# Nanobody variants on a helical face of a PssSM-02 prophage protein

The surface this nanobody covers is mostly helical: a hydrophobic strip of tryptophan, leucine and isoleucine, bordered by arginines, an asparagine and acidic side chains. It belongs to a protein from the Pseudomonas prophage PssSM-02.

Target sequence: MGQRQTQILKHDLKAVAEDLKWASVDLVQIAERLRGTENESDAWAILRIVGVLINGEDRLSKYAAEVKSGRIARSKA

Starting nanobody: QVQLVESGGGMVQPGGSLRLSCAASGFTFRNYLMSWVRRAPGKGPEWVSVISQGVDITSYADSVEGRFTISRDNAKNTLYLQMNSLKPEDTALYYCARDAGGLLEFEYDYWGQGTQVTVSS

Predicted structure:
């Protein structure tokens, strides 16, 4: 009944978590290019933002696992 | 609950070496920038070094660069500081600090109790 909607929710949570992961990877590469320049402080600011994204990724992955286990579900409209 | 516990301090002669450790628990260690901060007698806190989440990006205060090496083992939730060619001016209480995250420069939300390093002849 709500199983299809619950599977869509799980997929969406995993997809956003994956987007955050790859954004983090790209941001680390940008920070690496800024190190050793006059923009060193921006490199470290970017790495702090990466921490926020990684924490978001972990949270979304946790919610997706709760959807998979049935602790989170979507009701039918 | 976040907990950071430093160890490995002691007394050494000038030119000696020490390796500090910081055991982390209560949070996802690999997701945070981690720093060493020291406090010499009668002085305020001085940043020593920082390491990225990915273990391959590091930075050092000018006073320790070339002598100190920060590292981390994310599988063991442990931060390290290898200190070589120690000088009397390195004498301080050394703290492991977690970066708070966000856009704020060097804001630490959790600290350990510190481990004392004393360099004297």
């Amino acid at each position: 009944m709500g199983q299809r909607q619950t599977q869509i929710l799980k997929h969406d949570l995993k997809a956003v978590a994956e987007d955050l992961k790859w954004a983090s990877v790209d941001l680390v590469q940008i920070a690496e290019r800024l190190r050793g320049t006059e923009n060193e402080s921006d490199a470290w600011a970017i790495l702090r933002i990466v921490g926020v994204l990684i924490n978001g990724e972990d949270r979304l992955s946790k919610y997706a696992a709760e959807v998979k286990s049935g602790r989170i579900a979507r009701s039918k409209a | 609950q976040v907990q950071l516990v430093e160890s490995g301090g002691g007394m050494v002669q000038p030119g000696g070496s020490l390796r500090l450790s910081c055991a982390a628990s209560g949070f996802t260690f690999r997701n945070y920038l981690m720093s060493w901060v020291r406090r010499a007698p009668g002085k305020g806190p001085e940043w020593v070094s920082v390491i990225s989440q990915g273990v391959d990006i590091t930075s050092y205060a000018d006073s320790v660069e070339g002598r100190f090496t920060i590292s981390r083992d994310n599988a063991k939730n442990t931060l390290y500081l290898q200190m070589n060619s120690l000088k009397p001016e390195d004498t301080a209480l050394y703290y492991c600090a977690r970066d708070a995250g966000g856009l704020l420069e060097f804001e630490y939300d959790y600290w350990g109790q510190g481990t004392q390093v004393t360099v004297s002849s």

Every structure and outcome here comes from computational prediction, and none from an experiment. Numbering is sequential along each chain, not by an antibody scheme, and residues belong to the binder unless marked as the target's. Each design is built on and compared with the reference, the best sequence so far.

## Design 1: L33F + G102L

L33 in CDR1 rests against target W44, L47 and R48, while G102 in CDR3 grazes target R48, I49 and V52. Together the substitutions are predicted to weaken binding. No reliable pose emerges; both add bulk, but their effects cannot be separated here.

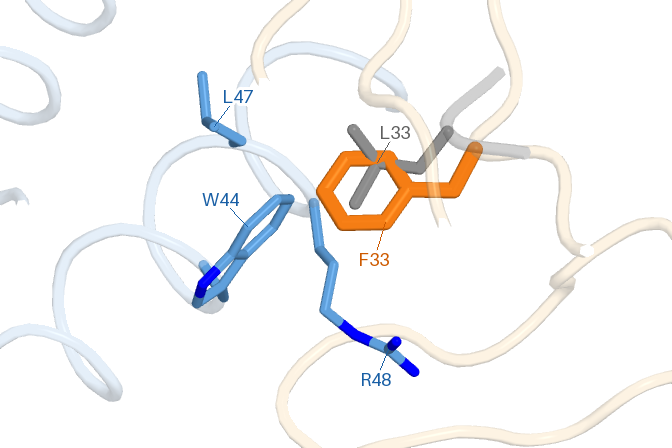
L33F beside target W44, L47 and R48, with the old side chain gray, the new one orange and target residues blue. In every panel, a dashed line is a polar contact in that particular model; the discussion ignores those that don't recur across predictions.

## Design 2: V50L

V50 in CDR2 touches target W44. With leucine, predicted binding is about the same, and valine stays. Leucine reaches the same indole ring, suggesting room for an extra carbon but no reward for it.

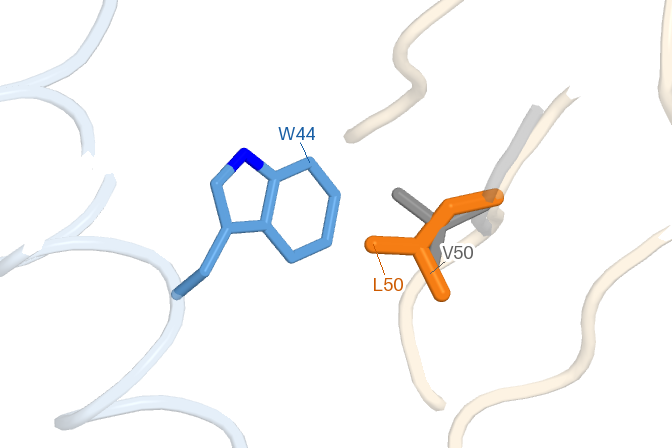
V50L beside target W44.

## Design 3: L33F

This time the leucine lying against target W44, L47 and R48 changes alone. The design is predicted to bind worse, and its placement is uncertain. Phenylalanine is thus costly without G102L, perhaps because a rigid ring fits poorly among these large side chains.

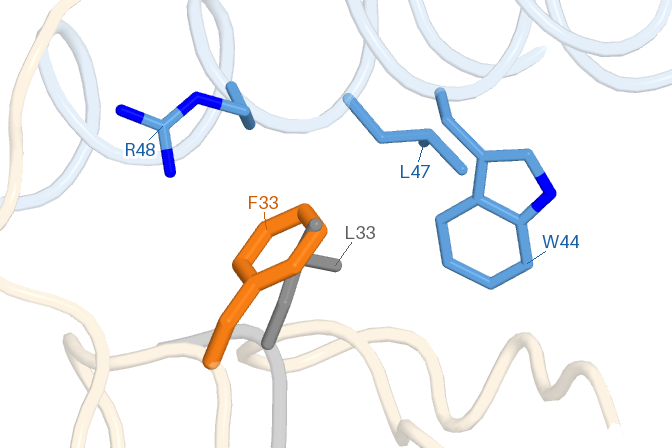
L33F with target W44, L47 and R48.

## Design 4: L33D + Q53W

L33 sits on target W44, L47 and R48, and Q53 in CDR2 hydrogen-bonds to the backbone of target L47. The pair is predicted to weaken binding greatly. No dependable pose shows why. Burying a carboxylate and replacing a hydrogen-bonding amide with a bulky ring are both plausible costs.

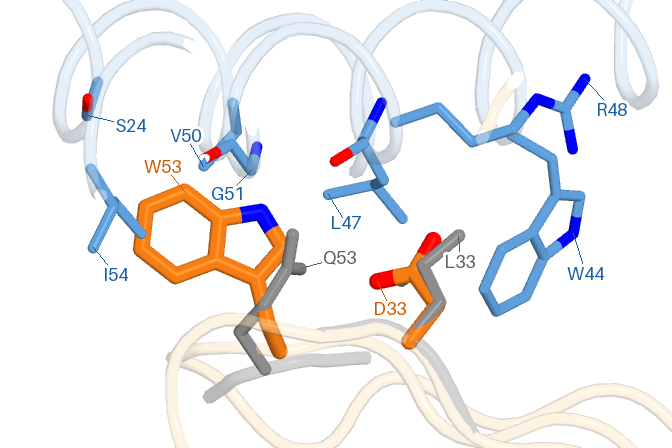
L33D + Q53W laid onto the reference pose, with target S24, W44, L47, R48, V50, G51 and I54.

## Design 5: G101K

G101 in CDR3 makes only marginal contact with target R48. The lysine variant is predicted to bind worse and cannot be placed with confidence. A positive charge near the arginine may be the problem.

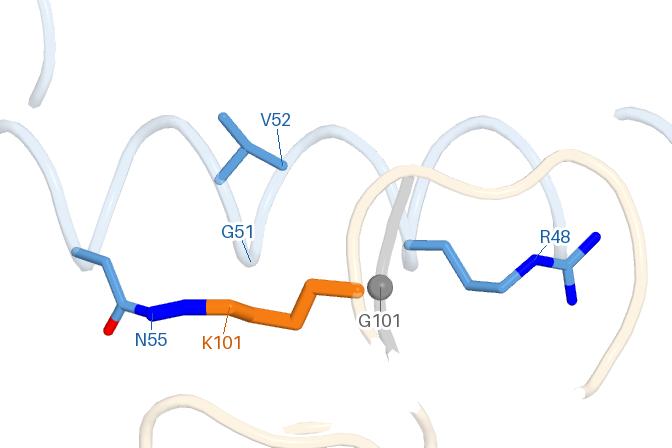
G101K with target R48, G51, V52 and N55.

## Design 6: S52A

S52 in CDR2 lies just within reach of target W44 and L47. Alanine is predicted to strengthen binding, and this design becomes the reference. A52 packs against target W44, while the backbones of G102 and L103 gain hydrogen bonds to target R48. Removing a hydroxyl probably suits this hydrophobic spot, where it would shed water with little in return.

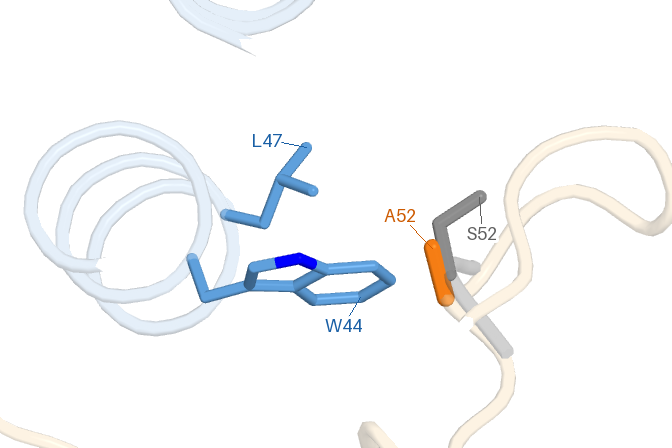
S52A beside target W44 and L47.

## Design 7: L33F

With A52 in place, L33 still contacts target W44, L47 and R48. Phenylalanine is predicted to bind far worse here, again without a trustworthy pose. The smaller residue at 52 apparently does nothing to accommodate the ring.

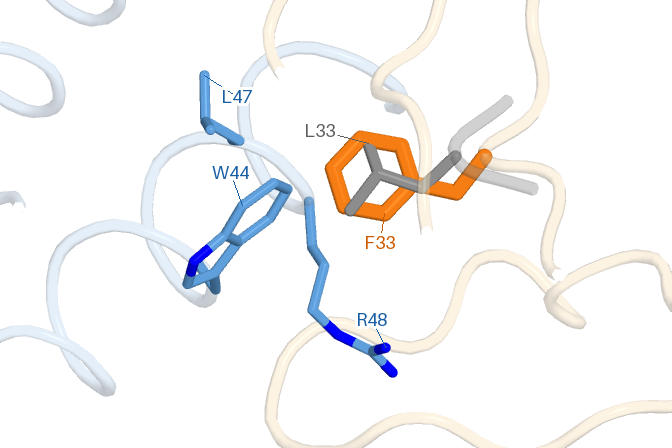
L33F among target W44, L47 and R48.

## Design 8: N31S + G102N

N31 in CDR1 touches target I54 and N55 and hydrogen-bonds to target N55 and D58; the G102 backbone bonds to target R48. The combination is predicted to bind better, and both substitutions enter the reference.

S31 lies against target G51 and I54 and keeps the bond to target N55, while N102 only brushes target R48. R30 and Q53 now reach target I54, L103 trades its backbone bond to target R48 for packing, and S59 loses its packing on target W44. The smaller serine may let CDR1 settle closer, though this design isolates neither substitution.

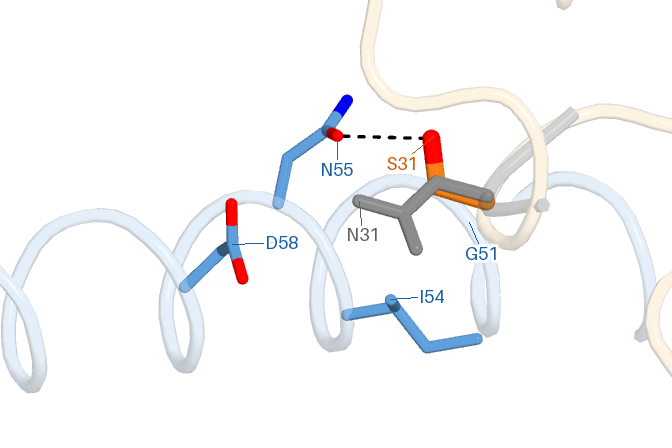
N31S with target G51, I54, N55 and D58.

## Design 9: F106E

F106 in CDR3 skims target R48. Glutamate leaves predicted binding essentially unchanged and is not kept. It too scarcely meets the arginine, which may be why an opposite charge earns nothing. Elsewhere, R30 loses a salt bridge to target D58.

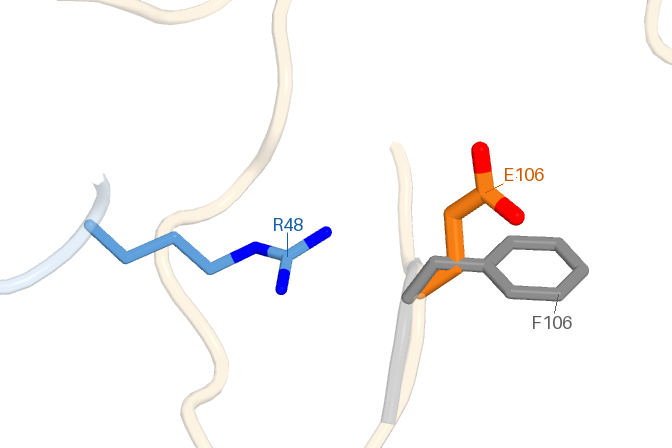
F106E near target R48.

## Design 10: S31N + I57Q

S31 contacts target G51, I54 and N55, and I57 in CDR2 nestles among target E32, R35, W44 and L47. These substitutions are predicted to weaken binding.

N31 regains its hydrogen bond to target D58 and Y32 bonds to target N55, but R30 and Q53 lose their packing on target I54. Q57 bonds to target E32 and packs only against target L47. The added hydrogen bonds seem not to repay the lost packing, and either substitution could be responsible.

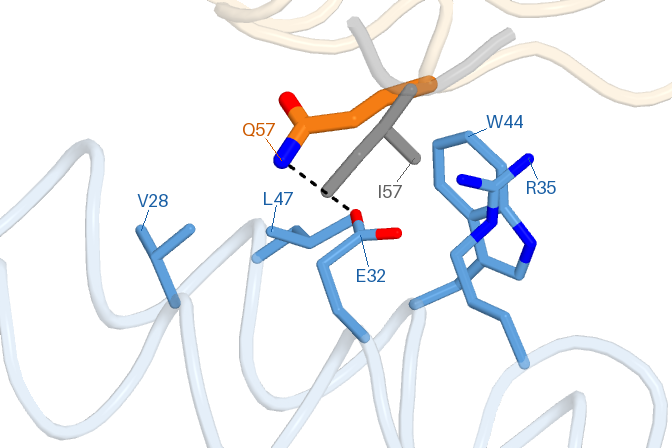
I57Q with target V28, E32, R35, W44 and L47.

## Design 11: T28S + D99E

T28 in CDR1 hardly reaches target N55 and D58, whereas D99 in CDR3 packs against target R48 and forms a salt bridge with it. Predicted binding holds level, so the reference stands. S28 remains peripheral and E99 keeps the bridge. Despite some reshuffled contacts elsewhere, both appear to preserve the relevant chemistry.

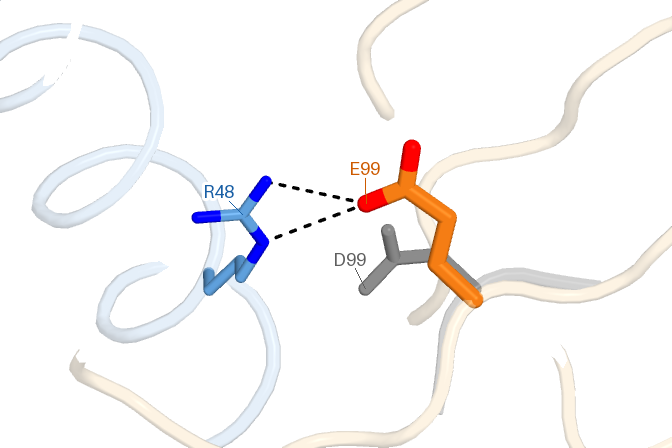
D99E beside target R48.

## Design 12: T28N

The same threonine, at the fringe of target N55 and D58, now becomes asparagine. This is predicted to strengthen binding and is carried forward. N28 hydrogen-bonds to both residues, probably because its amide reaches farther than a serine or threonine hydroxyl. R30 also gains a salt bridge to target E57, F106 packs against target R48, and S31 swaps its bond to target N55 for packing.

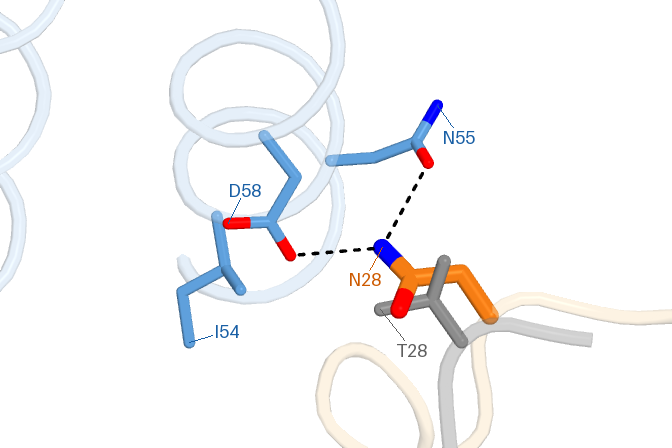
T28N with target I54, N55 and D58.

## Design 13: R30S

R30 in CDR1 lies along target I54 and forms salt bridges with target E57 and D58. With serine, the design is predicted to bind far worse. S30 merely grazes target I54, so arginine's length and charge both seem valuable at this acidic edge.

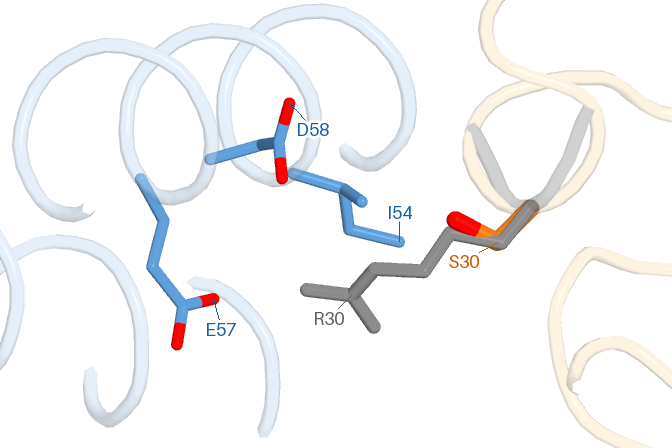
R30S with target I54, E57 and D58.

## Design 14: S31N

S31 fits against target G51, I54 and N55. Restoring asparagine alone is predicted to weaken binding sharply. N31 hydrogen-bonds to target N55 and D58, but N28 loses its bond to target N55, and R30 loses its hold on target I54 and E57. The larger residue seems to displace its neighbors, supporting a role for serine in design 8.

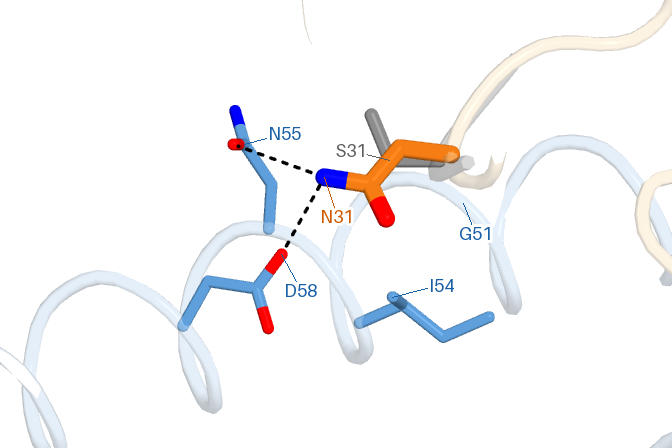
S31N with target G51, I54, N55 and D58.

## Design 15: S59F

S59 in CDR2 has only glancing contact with target R35 and W44. The phenylalanine variant is predicted to bind much worse. Its ring does pack against target W44, so the contacts leave this loss unexplained.

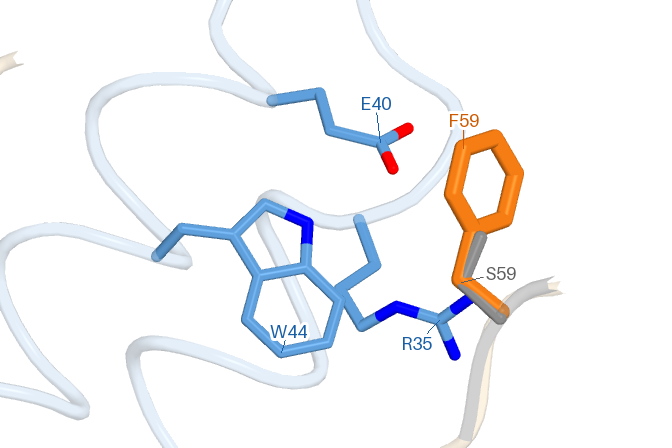
S59F near target R35, E40 and W44.

## Design 16: Q53L + L103Y

Q53 bonds to the backbone of target L47 and touches target I54; L103 in CDR3 covers target A45, R48 and I49. Changing both is predicted to weaken binding. L53 packs against target V50, G51 and I54 without the hydrogen bond, while Y103 gives up leucine's packing for a backbone bond to target R48. Either trade could account for the result.

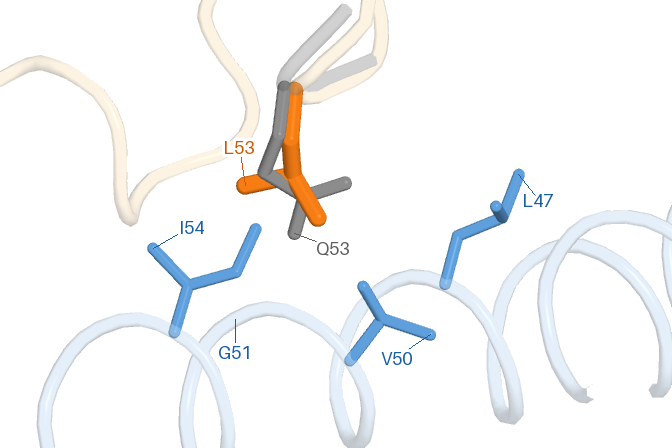
Q53L with target L47, V50, G51 and I54.

## Design 17: N102E

N102 is in faint contact with target R48. Glutamate makes no appreciable difference to predicted binding, and asparagine stays. E102 forms no salt bridge, probably being too peripheral, and L33 loses its packing on target L47 without evident cost.

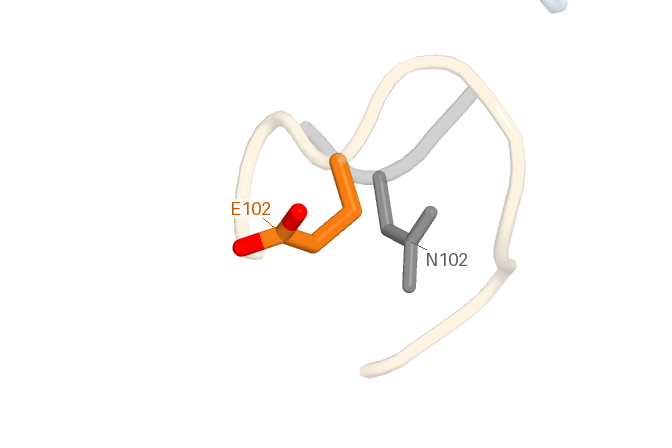
N102E, with no target residue close enough to be drawn.

## Design 18: D56K + G101Q

D56 in CDR2 sits near the similarly charged target E32, and G101 brushes target R48. The design is predicted to bind about as well as the reference, which is retained. K56 finds no steady partner, while Q101 packs against target R48. The repulsion may be minor, or the two effects may cancel.

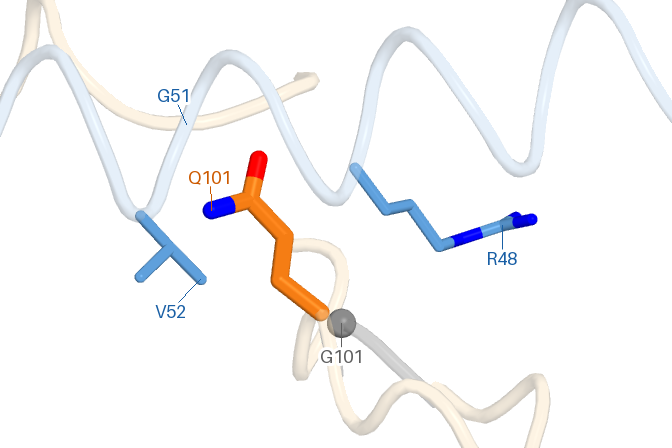
G101Q with target R48, G51 and V52.

## Design 19: V50I

V50 still rests on target W44. Isoleucine is neutral for predicted binding and is not adopted. It keeps the contact, as leucine does, suggesting that several aliphatic shapes serve equally here.

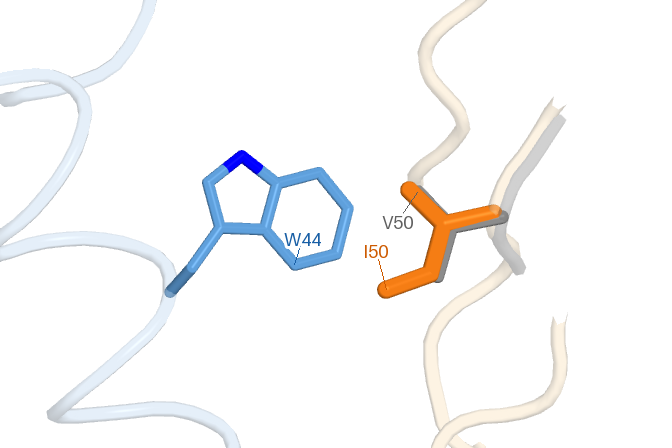
V50I beside target W44.

## What this target wants from a binder

The best overall is design 12, carrying T28N + N31S + S52A + G102N. It is predicted to bind far better than the start, with a confidently modelled interface.

Final nanobody: QVQLVESGGGMVQPGGSLRLSCAASGFNFRSYLMSWVRRAPGKGPEWVSVIAQGVDITSYADSVEGRFTISRDNAKNTLYLQMNSLKPEDTALYYCARDAGNLLEFEYDYWGQGTQVTVSS

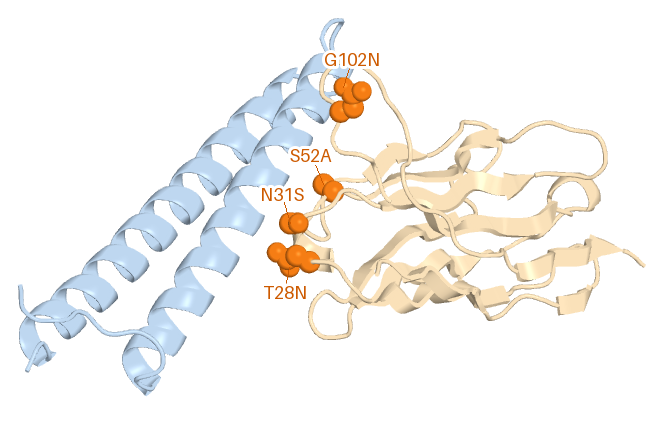
The final complex, with the target pale blue, the binder pale orange and side chains that differ from the start as orange spheres.

Around target W44 and L47, the predictions favor aliphatic side chains of modest size: L33, A52, I57, and valine, leucine or isoleucine at 50. Hydrogen bonds flank this patch, from Q53 to the backbone of target L47 and from the T58 backbone to target R35. Target R48 is met by an acid at 99 and by packing from L103 and the replaceable F106. The preferences at 53, 57 and 103 are less certain, since those positions change only alongside others.

Along target I54, N55, E57 and D58, the predictions favor a closely fitted CDR1: an amide at 28 for hydrogen bonds, a long, positive arginine at 30, and a small serine at 31 that appears to leave room for both.

They disfavor phenylalanine at 33 or 59, lysine at 101, serine at 30 and asparagine at 31, while extra acids at 102 or 106 bring no computed gain. A new hydrogen bond or ring contact is best judged by what happens to the contacts around it.